Q: What is the target, and where does the binder sit?

A: It is a DUF1877 family protein from Promicromonospora, possibly just one domain of it. The site spans helices, strands and loops, with both hydrophobic and acidic patches. All structures and outcomes here are computed, and none has been checked by experiment.

Q: Here is the target: MGLITDYFIAGSDSEAARFLDGGVYGAGLDADDLQEAKGIDPFIMLRTLEATLTGQPYDEIAEDQGDPVGLGDDGGSGVVRVRGVLTTALADLAPGRVAEVAATWGRTEEFGPDADAEGPVEFLTGLSALGRRAMTRGGDLYCWFSV

And the starting 75-residue minibinder, our first baseline: SKFFYENERLARRFYRALGYIENHMPDDWKDVAVRFILKSAGVDLDKDSVKEALNKYLNGEITKEEFIEWLLENA

Modelled complex:
Amino acid sequence: MGLITDYFIAGSDSEAARFLDGGVYGAGLDADDLQEAKGIDPFIMLRTLEATLTGQPYDEIAEDQGDPVGLGDDGGSGVVRVRGVLTTALADLAPGRVAEVAATWGRTEEFGPDADAEGPVEFLTGLSALGRRAMTRGGDLYCWFSV
Amino acid sequence: SKFFYENERLARRFYRALGYIENHMPDDWKDVAVRFILKSAGVDLDKDSVKEALNKYLNGEITKEEFIEWLLENA
């Protein structure tokens, strides 16, 4: 398998960091608290998504280093907290806007010229649902990635 | 042409990503973050020439601009 980026709900950085030791199921997460993806990085691609959702310029969003939680002992994995502004924007995303937002986001340089058009729609649909669940229970979104 | 468009697009992708990493990420995250970005762009991290160029970049032996030019020409 190539790049792994798993998005999940946790109540704190300490809870999210348990992913580094036991993975998704070792941390006790339900399938409903997880959105699997491949190669949707939490650094650049999520900031372009935030820019698409909010209209804020990417360069202003990128000035924030984000919220690294921890690195895996293997040197090839880590956990990052998703920016709260993005989580709120995902939770507020109307279902009728998903296709439009996914199309705009999917045209950014990070997706490559041959990227499948359905991937961004499917991911955004799942991630917006995850964002709504996180807001409902007072948690945050996180990404575990593995190179 | 499609070739120039793809090369220019890939260059902008690398400049955006490496710029973010250099300016905003903790130092101990830079190695894994760069490897993630290269792999996501289709660069073969197991290739010896890629490992060598990456190490030179991370060690400060070549600049970001030199590294990106190398990637566009060789990876």

Would Arg16Ile+Arg35Leu make this binder a stronger or weaker candidate?

A: Much weaker, the prediction suggests. Arg16, in the binder's first helix, forms salt bridges with target Glu109 and Glu110, which isoleucine cannot do. In the second helix, Leu35 loses arginine's hydrogen bond to the backbone of target Gly75. The pose shifts, and neither change can be blamed separately.

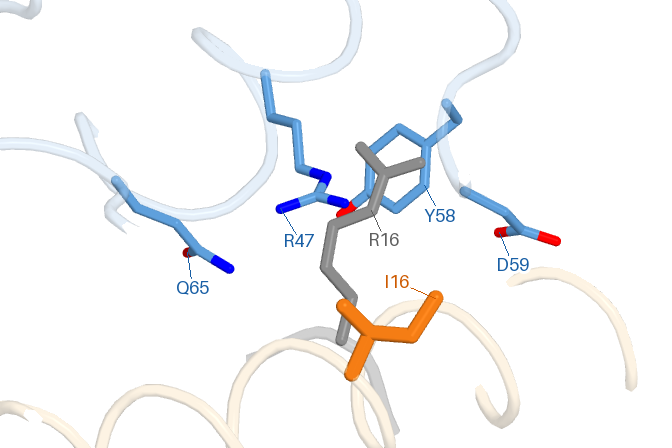
Arg16Ile near target Tyr58 and Asp59, with the old side chain gray (overlaid on the new pose), the new one orange and target residues blue. Each close-up shows one of several predicted models, with close polar atoms joined by dashes; some don't hold up in repeat predictions, and the text doesn't count them.

Q: Is Glu6Leu+Phe36Val predicted to be a poorer binder than the baseline?

A: No, a better one, and it becomes the baseline. In the first helix, Leu6 removes a negative charge near target Asp114 but has no steady contact. In the second, Val36 keeps phenylalanine's contacts with target Leu3, Phe145 and Val147, gives up Thr5, Gly39 and Asp41, and reaches Phe43. The smaller residue may fit better, though the pose shifts and either change could be responsible.

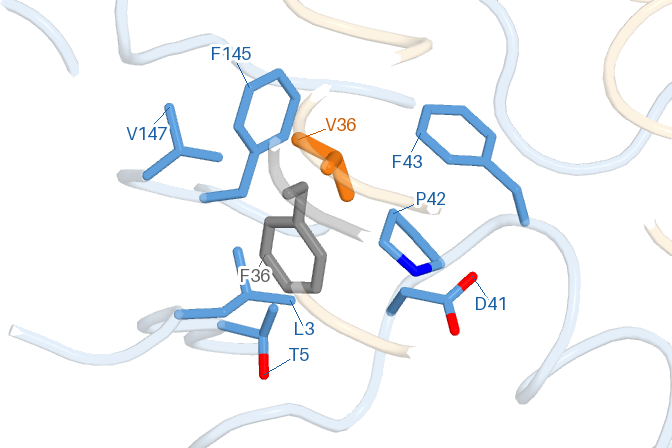
Phe36Val among target Leu3, Phe43, Phe145 and Val147.

Q: How does predicted affinity respond to Asn23Lys?

A: It rises, so this change is kept too. Asn23, late in the first helix, has no steady partner, whereas lysine forms a salt bridge with target Glu63. That pairing probably helps, as may a shift in pose that lets binder Arg9 hydrogen-bond to the backbone of target Arg107, Thr108 and Phe111.

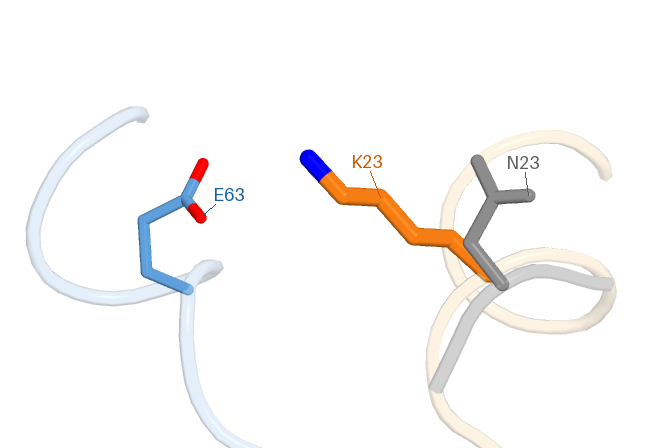
Asn23Lys beside target Glu63, with the old binder overlaid on the new pose.

Q: What would you expect from Ile37Phe?

A: Expect much weaker binding. Ile37, in the second helix, rests against target Asp41, while phenylalanine only grazes Ile44. Binder Ser40 and Tyr20 also lose hydrogen bonds to the target backbone, so the ring may fit poorly here.

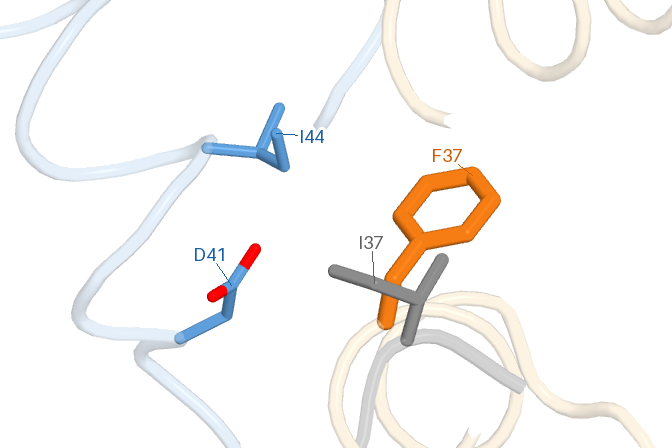
Ile37Phe near target Asp41 and Ile44.

Q: Is Arg35Met a stronger or weaker candidate?

A: Neither; it is modelled as equivalent, so the baseline stays. Methionine loses the hydrogen bond to target Gly75 but still lies against Val147. That bond appears dispensable.

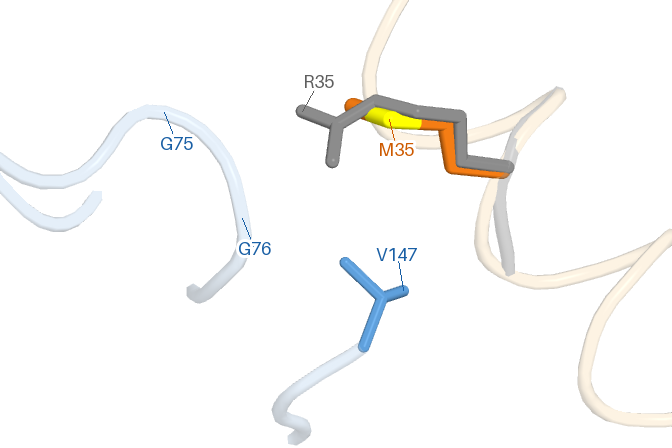
Arg35Met near target Gly75, Gly76 and Val147.

Q: Does Leu6Asp give a poorer binder?

A: No, an equivalent one in the prediction, and Leu6 stays. Leucine touches target Pro113 in the current baseline, while aspartate has no steady contact. An acid is tolerated here, which hints that the earlier gain owed more to Phe36Val.

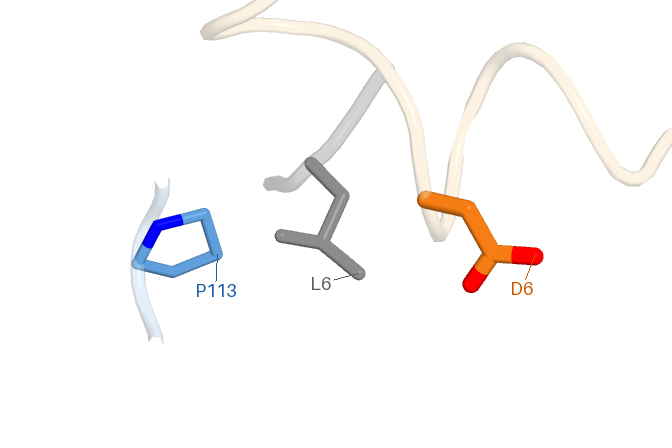
Leu6Asp beside target Pro113.

Q: Describe the effect of His24Asn+Trp29Ala on predicted affinity.

A: It falls sharply. Trp29, in the second helix, nestles among target Phe43, Pro68, Gly70, Leu71, Val80 and Phe145, and alanine retains only Pro68. At the end of the first helix, Asn24 loses histidine's hydrogen bond to the backbone of target Ala62. Either loss could contribute.

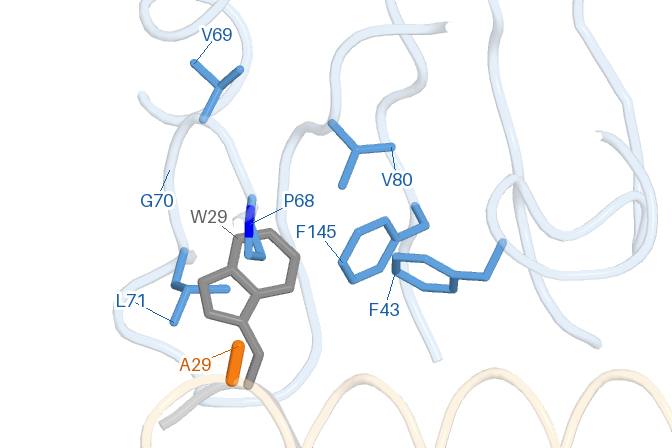
Trp29Ala among target Phe43, Pro68, Leu71, Val80 and Phe145.

Q: What should we expect of Trp29Tyr?

A: Expect weaker binding, probably. Tyrosine touches the same target residues and adds hydrogen bonds to the backbone of Gly70 and Val79, but binder Tyr20 loses its own to Asp64 and Gln65. Tryptophan's larger ring may fill this hydrophobic pocket better.

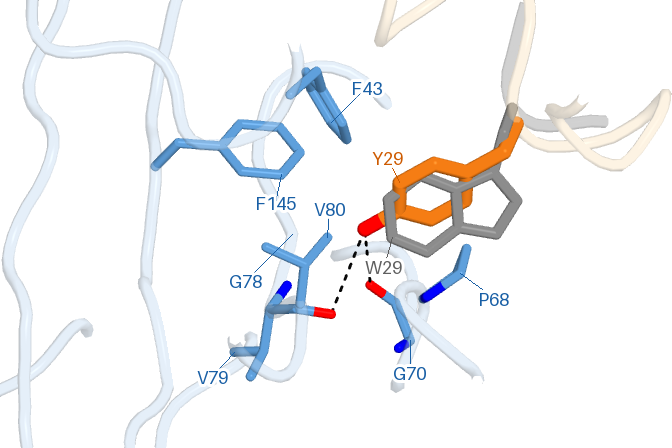
Trp29Tyr near target Phe43, Gly70, Val79 and Phe145.

Q: Would His24Asn+Ile37Phe be stronger or weaker?

A: Far weaker, by prediction. Asn24 keeps contact with target Glu63 but loses Ala62 and Gln65, and Phe37 again leaves Asp41. Ile37Phe is very costly alone, so this says little about His24Asn.

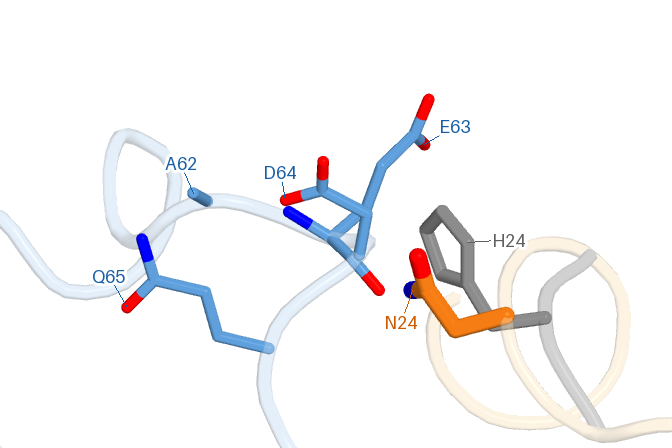
His24Asn beside target Ala62, Glu63 and Gln65.

Q: Is Arg9Trp+Ser40Lys a poorer binder than the baseline?

A: Yes, it is predicted to be poorer. Trp9 lies against target Glu109, Gly112 and Pro113 but lacks arginine's hydrogen bonds to that loop. In the second helix, Lys40 trades serine's hydrogen bond to target Gly39 for more packing and a salt bridge with Asp41. The gains apparently do not cover the losses.

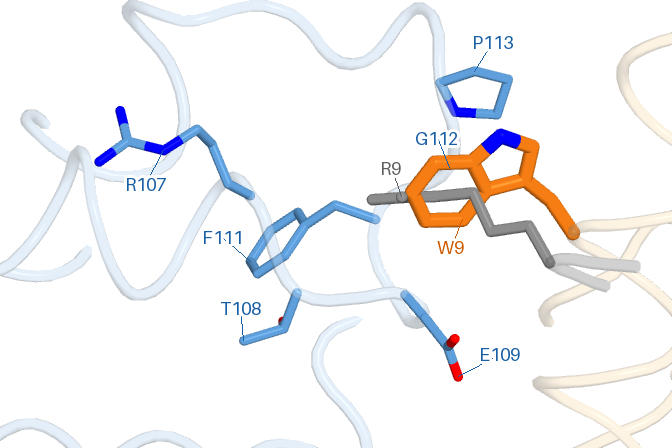
Arg9Trp beside the target loop from Arg107 to Pro113.

Q: What does Leu45Trp do to predicted affinity?

A: It falls. Leu45, in a binder loop, only brushes target Val147, and tryptophan finds no steady partner. Binder Tyr20 loses its hydrogen bond to target Arg47, so the cost may be indirect.

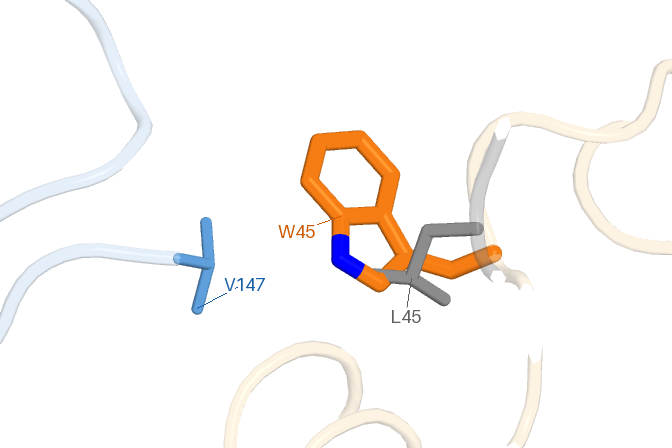
Leu45Trp near target Val147.

Q: What would you expect with Asp28Glu?

A: Expect weaker binding, most likely. Early in the second helix, the longer glutamate settles against target Leu71, which aspartate scarcely reaches. But the pose shifts and binder Arg9 loses its hydrogen bonds to the target backbone, which may outweigh the added contact.

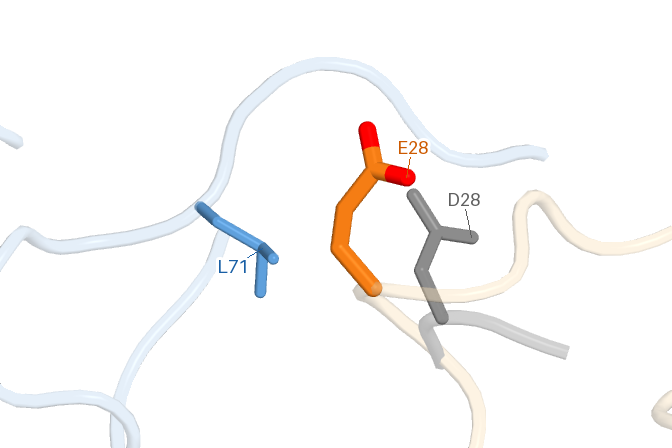
Asp28Glu beside target Leu71.

Q: Is Ser40Lys+Lys56Arg a stronger or weaker candidate?

A: Weaker, the model suggests. Lys40 again pairs with target Asp41 and also hydrogen-bonds to the backbone of Glu110, yet binder Arg9 and Tyr20 lose hydrogen bonds. Position 56, in the third helix, has no steady contact either way. Lysine may crowd position 40, though it is not tested alone.

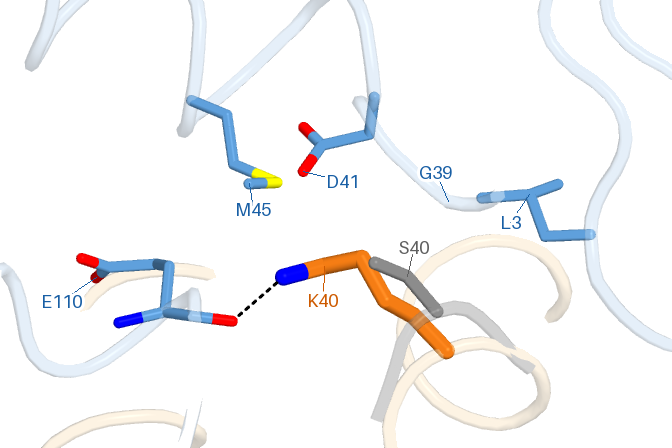
Ser40Lys among target Leu3, Gly39, Asp41, Met45 and Glu110.

Q: Does Trp29Ala on its own make a poorer binder?

A: Yes, a far poorer one in the prediction. Alanine reaches only target Pro68 and Leu71, and binder Arg9 loses its hydrogen bonds to the target backbone. Emptying the pocket seems enough to explain the large drop seen alongside His24Asn.

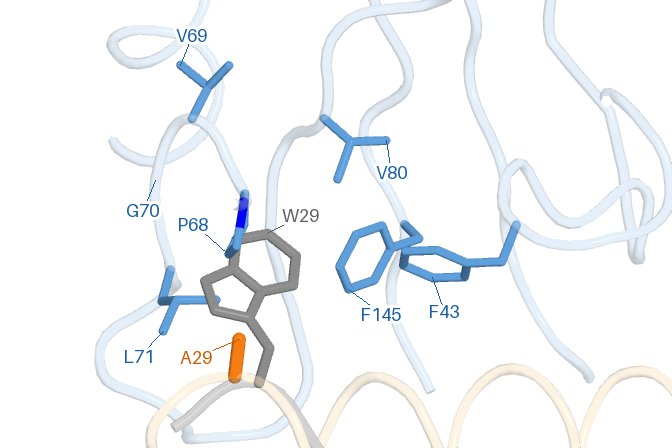
Trp29Ala near target Phe43, Pro68, Leu71 and Phe145.

Q: How does Met25Val+Ser40His alter predicted affinity?

A: It falls. Met25, in the loop between the first two helices, leans on target Phe43, which the shorter valine hardly reaches. His40 keeps the hydrogen bond to target Gly39 and adds packing, but binder Arg16 loses its salt bridge with Glu109. Either change could be responsible.

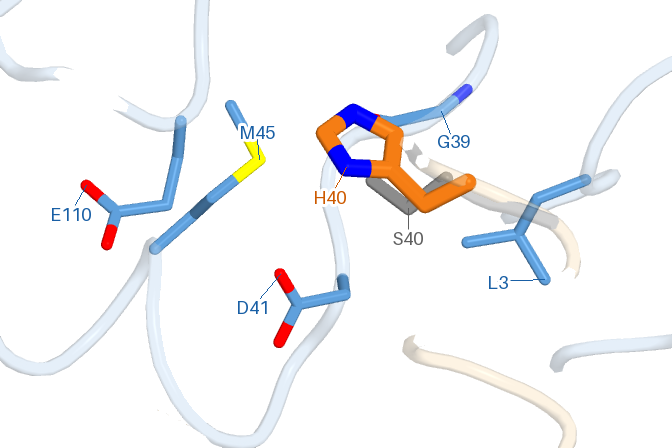
Ser40His among target Leu3, Gly39, Met45 and Glu110.

Q: What would you expect from Lys39Trp?

A: Expect much weaker binding. Lys39, in the second helix, lies against target Gly2, Leu3 and Val147. Tryptophan swaps Leu3 for Met1, the pose shifts, and binder Arg9 loses its hydrogen bonds to the target backbone. A slender, flexible side chain may suit this spot near the target's chain ends.

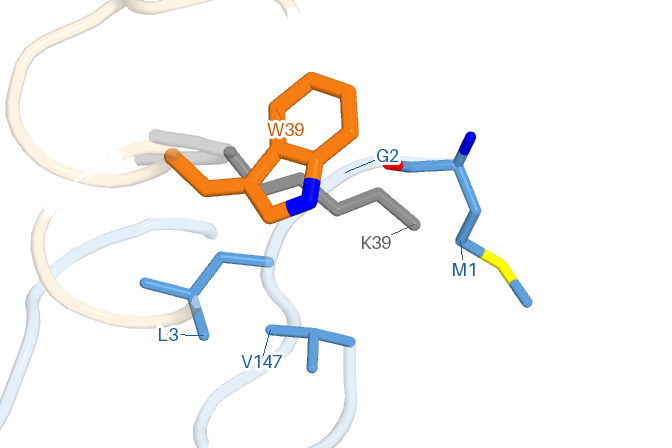
Lys39Trp near target Met1, Gly2, Leu3 and Val147.

Q: Would Arg9Lys be stronger or weaker?

A: Neither; it is computed to be equivalent, and Arg9 stays. Lysine loses the hydrogen bond to target Arg107 but keeps those to Thr108 and Phe111. Either long, positive side chain seems able to engage this loop's backbone.

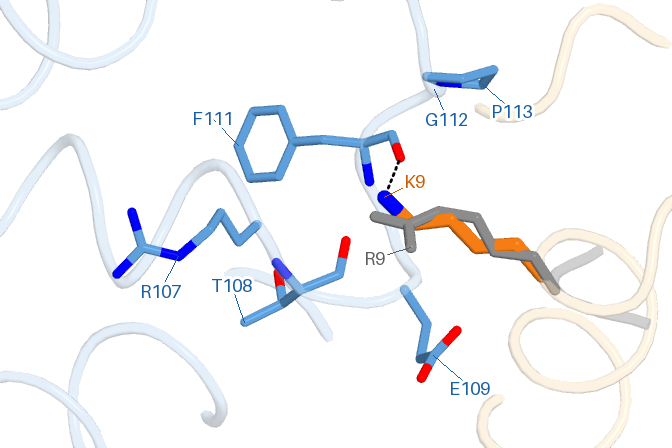
Arg9Lys beside target Arg107, Thr108, Glu109 and Phe111.

Q: Is Arg9Trp+Arg13Val a poorer binder than the baseline?

A: Yes, according to the prediction. Trp9 hydrogen-bonds to the backbone of target Glu109 but loses arginine's bonds. One turn along, Val13 still touches target Glu109 and Glu110 without bonding to the latter's backbone. Removing positive charge beside this acidic loop plausibly hurts, though the changes cannot be separated.

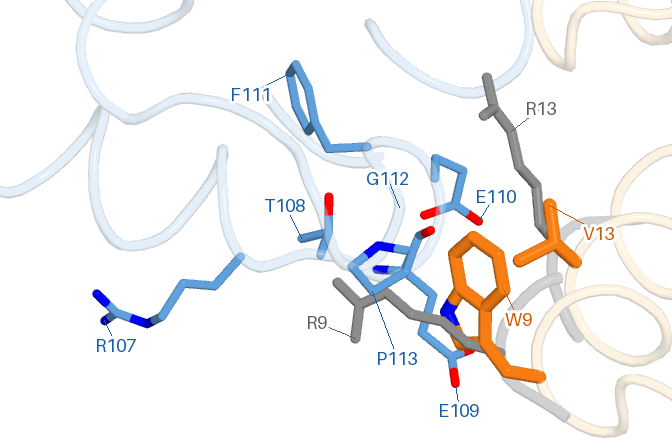
Arg9Trp+Arg13Val beside target Glu109, Glu110 and Pro113.

Q: Describe the effect of Val32Lys+Ile37Thr on predicted affinity.

A: It falls steeply. Val32, in the second helix, contacts target Gly76 and Phe145. Lysine keeps Phe145 and hydrogen-bonds to Gly75, but brings a charge beside hydrophobic Leu71. Thr37 loses target Asp41, as phenylalanine does, so isoleucine's particular shape may matter. Neither change is isolated.

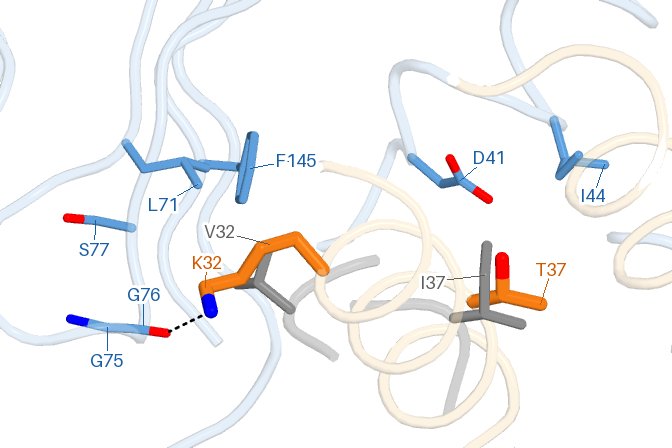
Val32Lys+Ile37Thr near target Asp41, Ile44, Leu71, Gly75 and Phe145.

Q: Which design is best overall?

A: The one carrying Glu6Leu+Asn23Lys+Phe36Val, which has a confidently modelled interface and is predicted to bind better than the start.

Its sequence is: SKFFYLNERLARRFYRALGYIEKHMPDDWKDVAVRVILKSAGVDLDKDSVKEALNKYLNGEITKEEFIEWLLENA

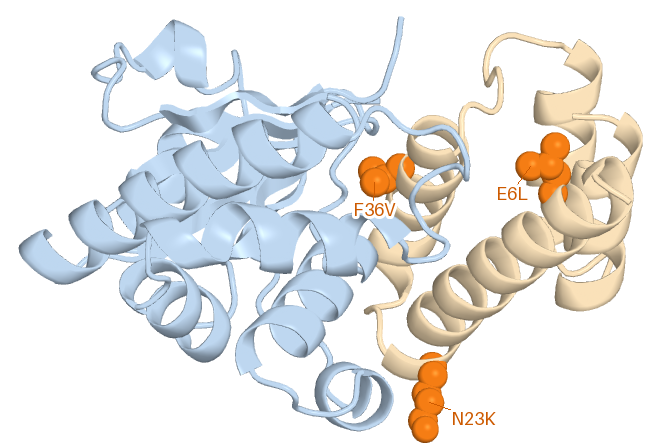
The final complex, with the target pale blue, the binder pale orange and the changed side chains as orange spheres.

Q: What does this target want from a binder?

A: The predictions favor positive side chains along the first helix: arginine or lysine at 9, arginines at 12, 13 and 16 facing target Glu109 and Glu110, and lysine at 23 for Glu63. Between these patches, binder Tyr20 packs on target Ile44 and hydrogen-bonds to Arg47.

On the second helix, they favor tryptophan at 29 in the pocket lined by target Phe43 and Phe145, with compact hydrophobic residues at 32, 36 and 37. Binder positions 6 and 35 appear more forgiving.

They argue against shrinking Trp29, replacing Ile37 or putting bulky rings at 39 or 45, and, less directly, against enlarging Ser40 or stripping charge from the first helix. Even a small extension at 28 fares worse: a new local contact often comes with lost hydrogen bonds elsewhere.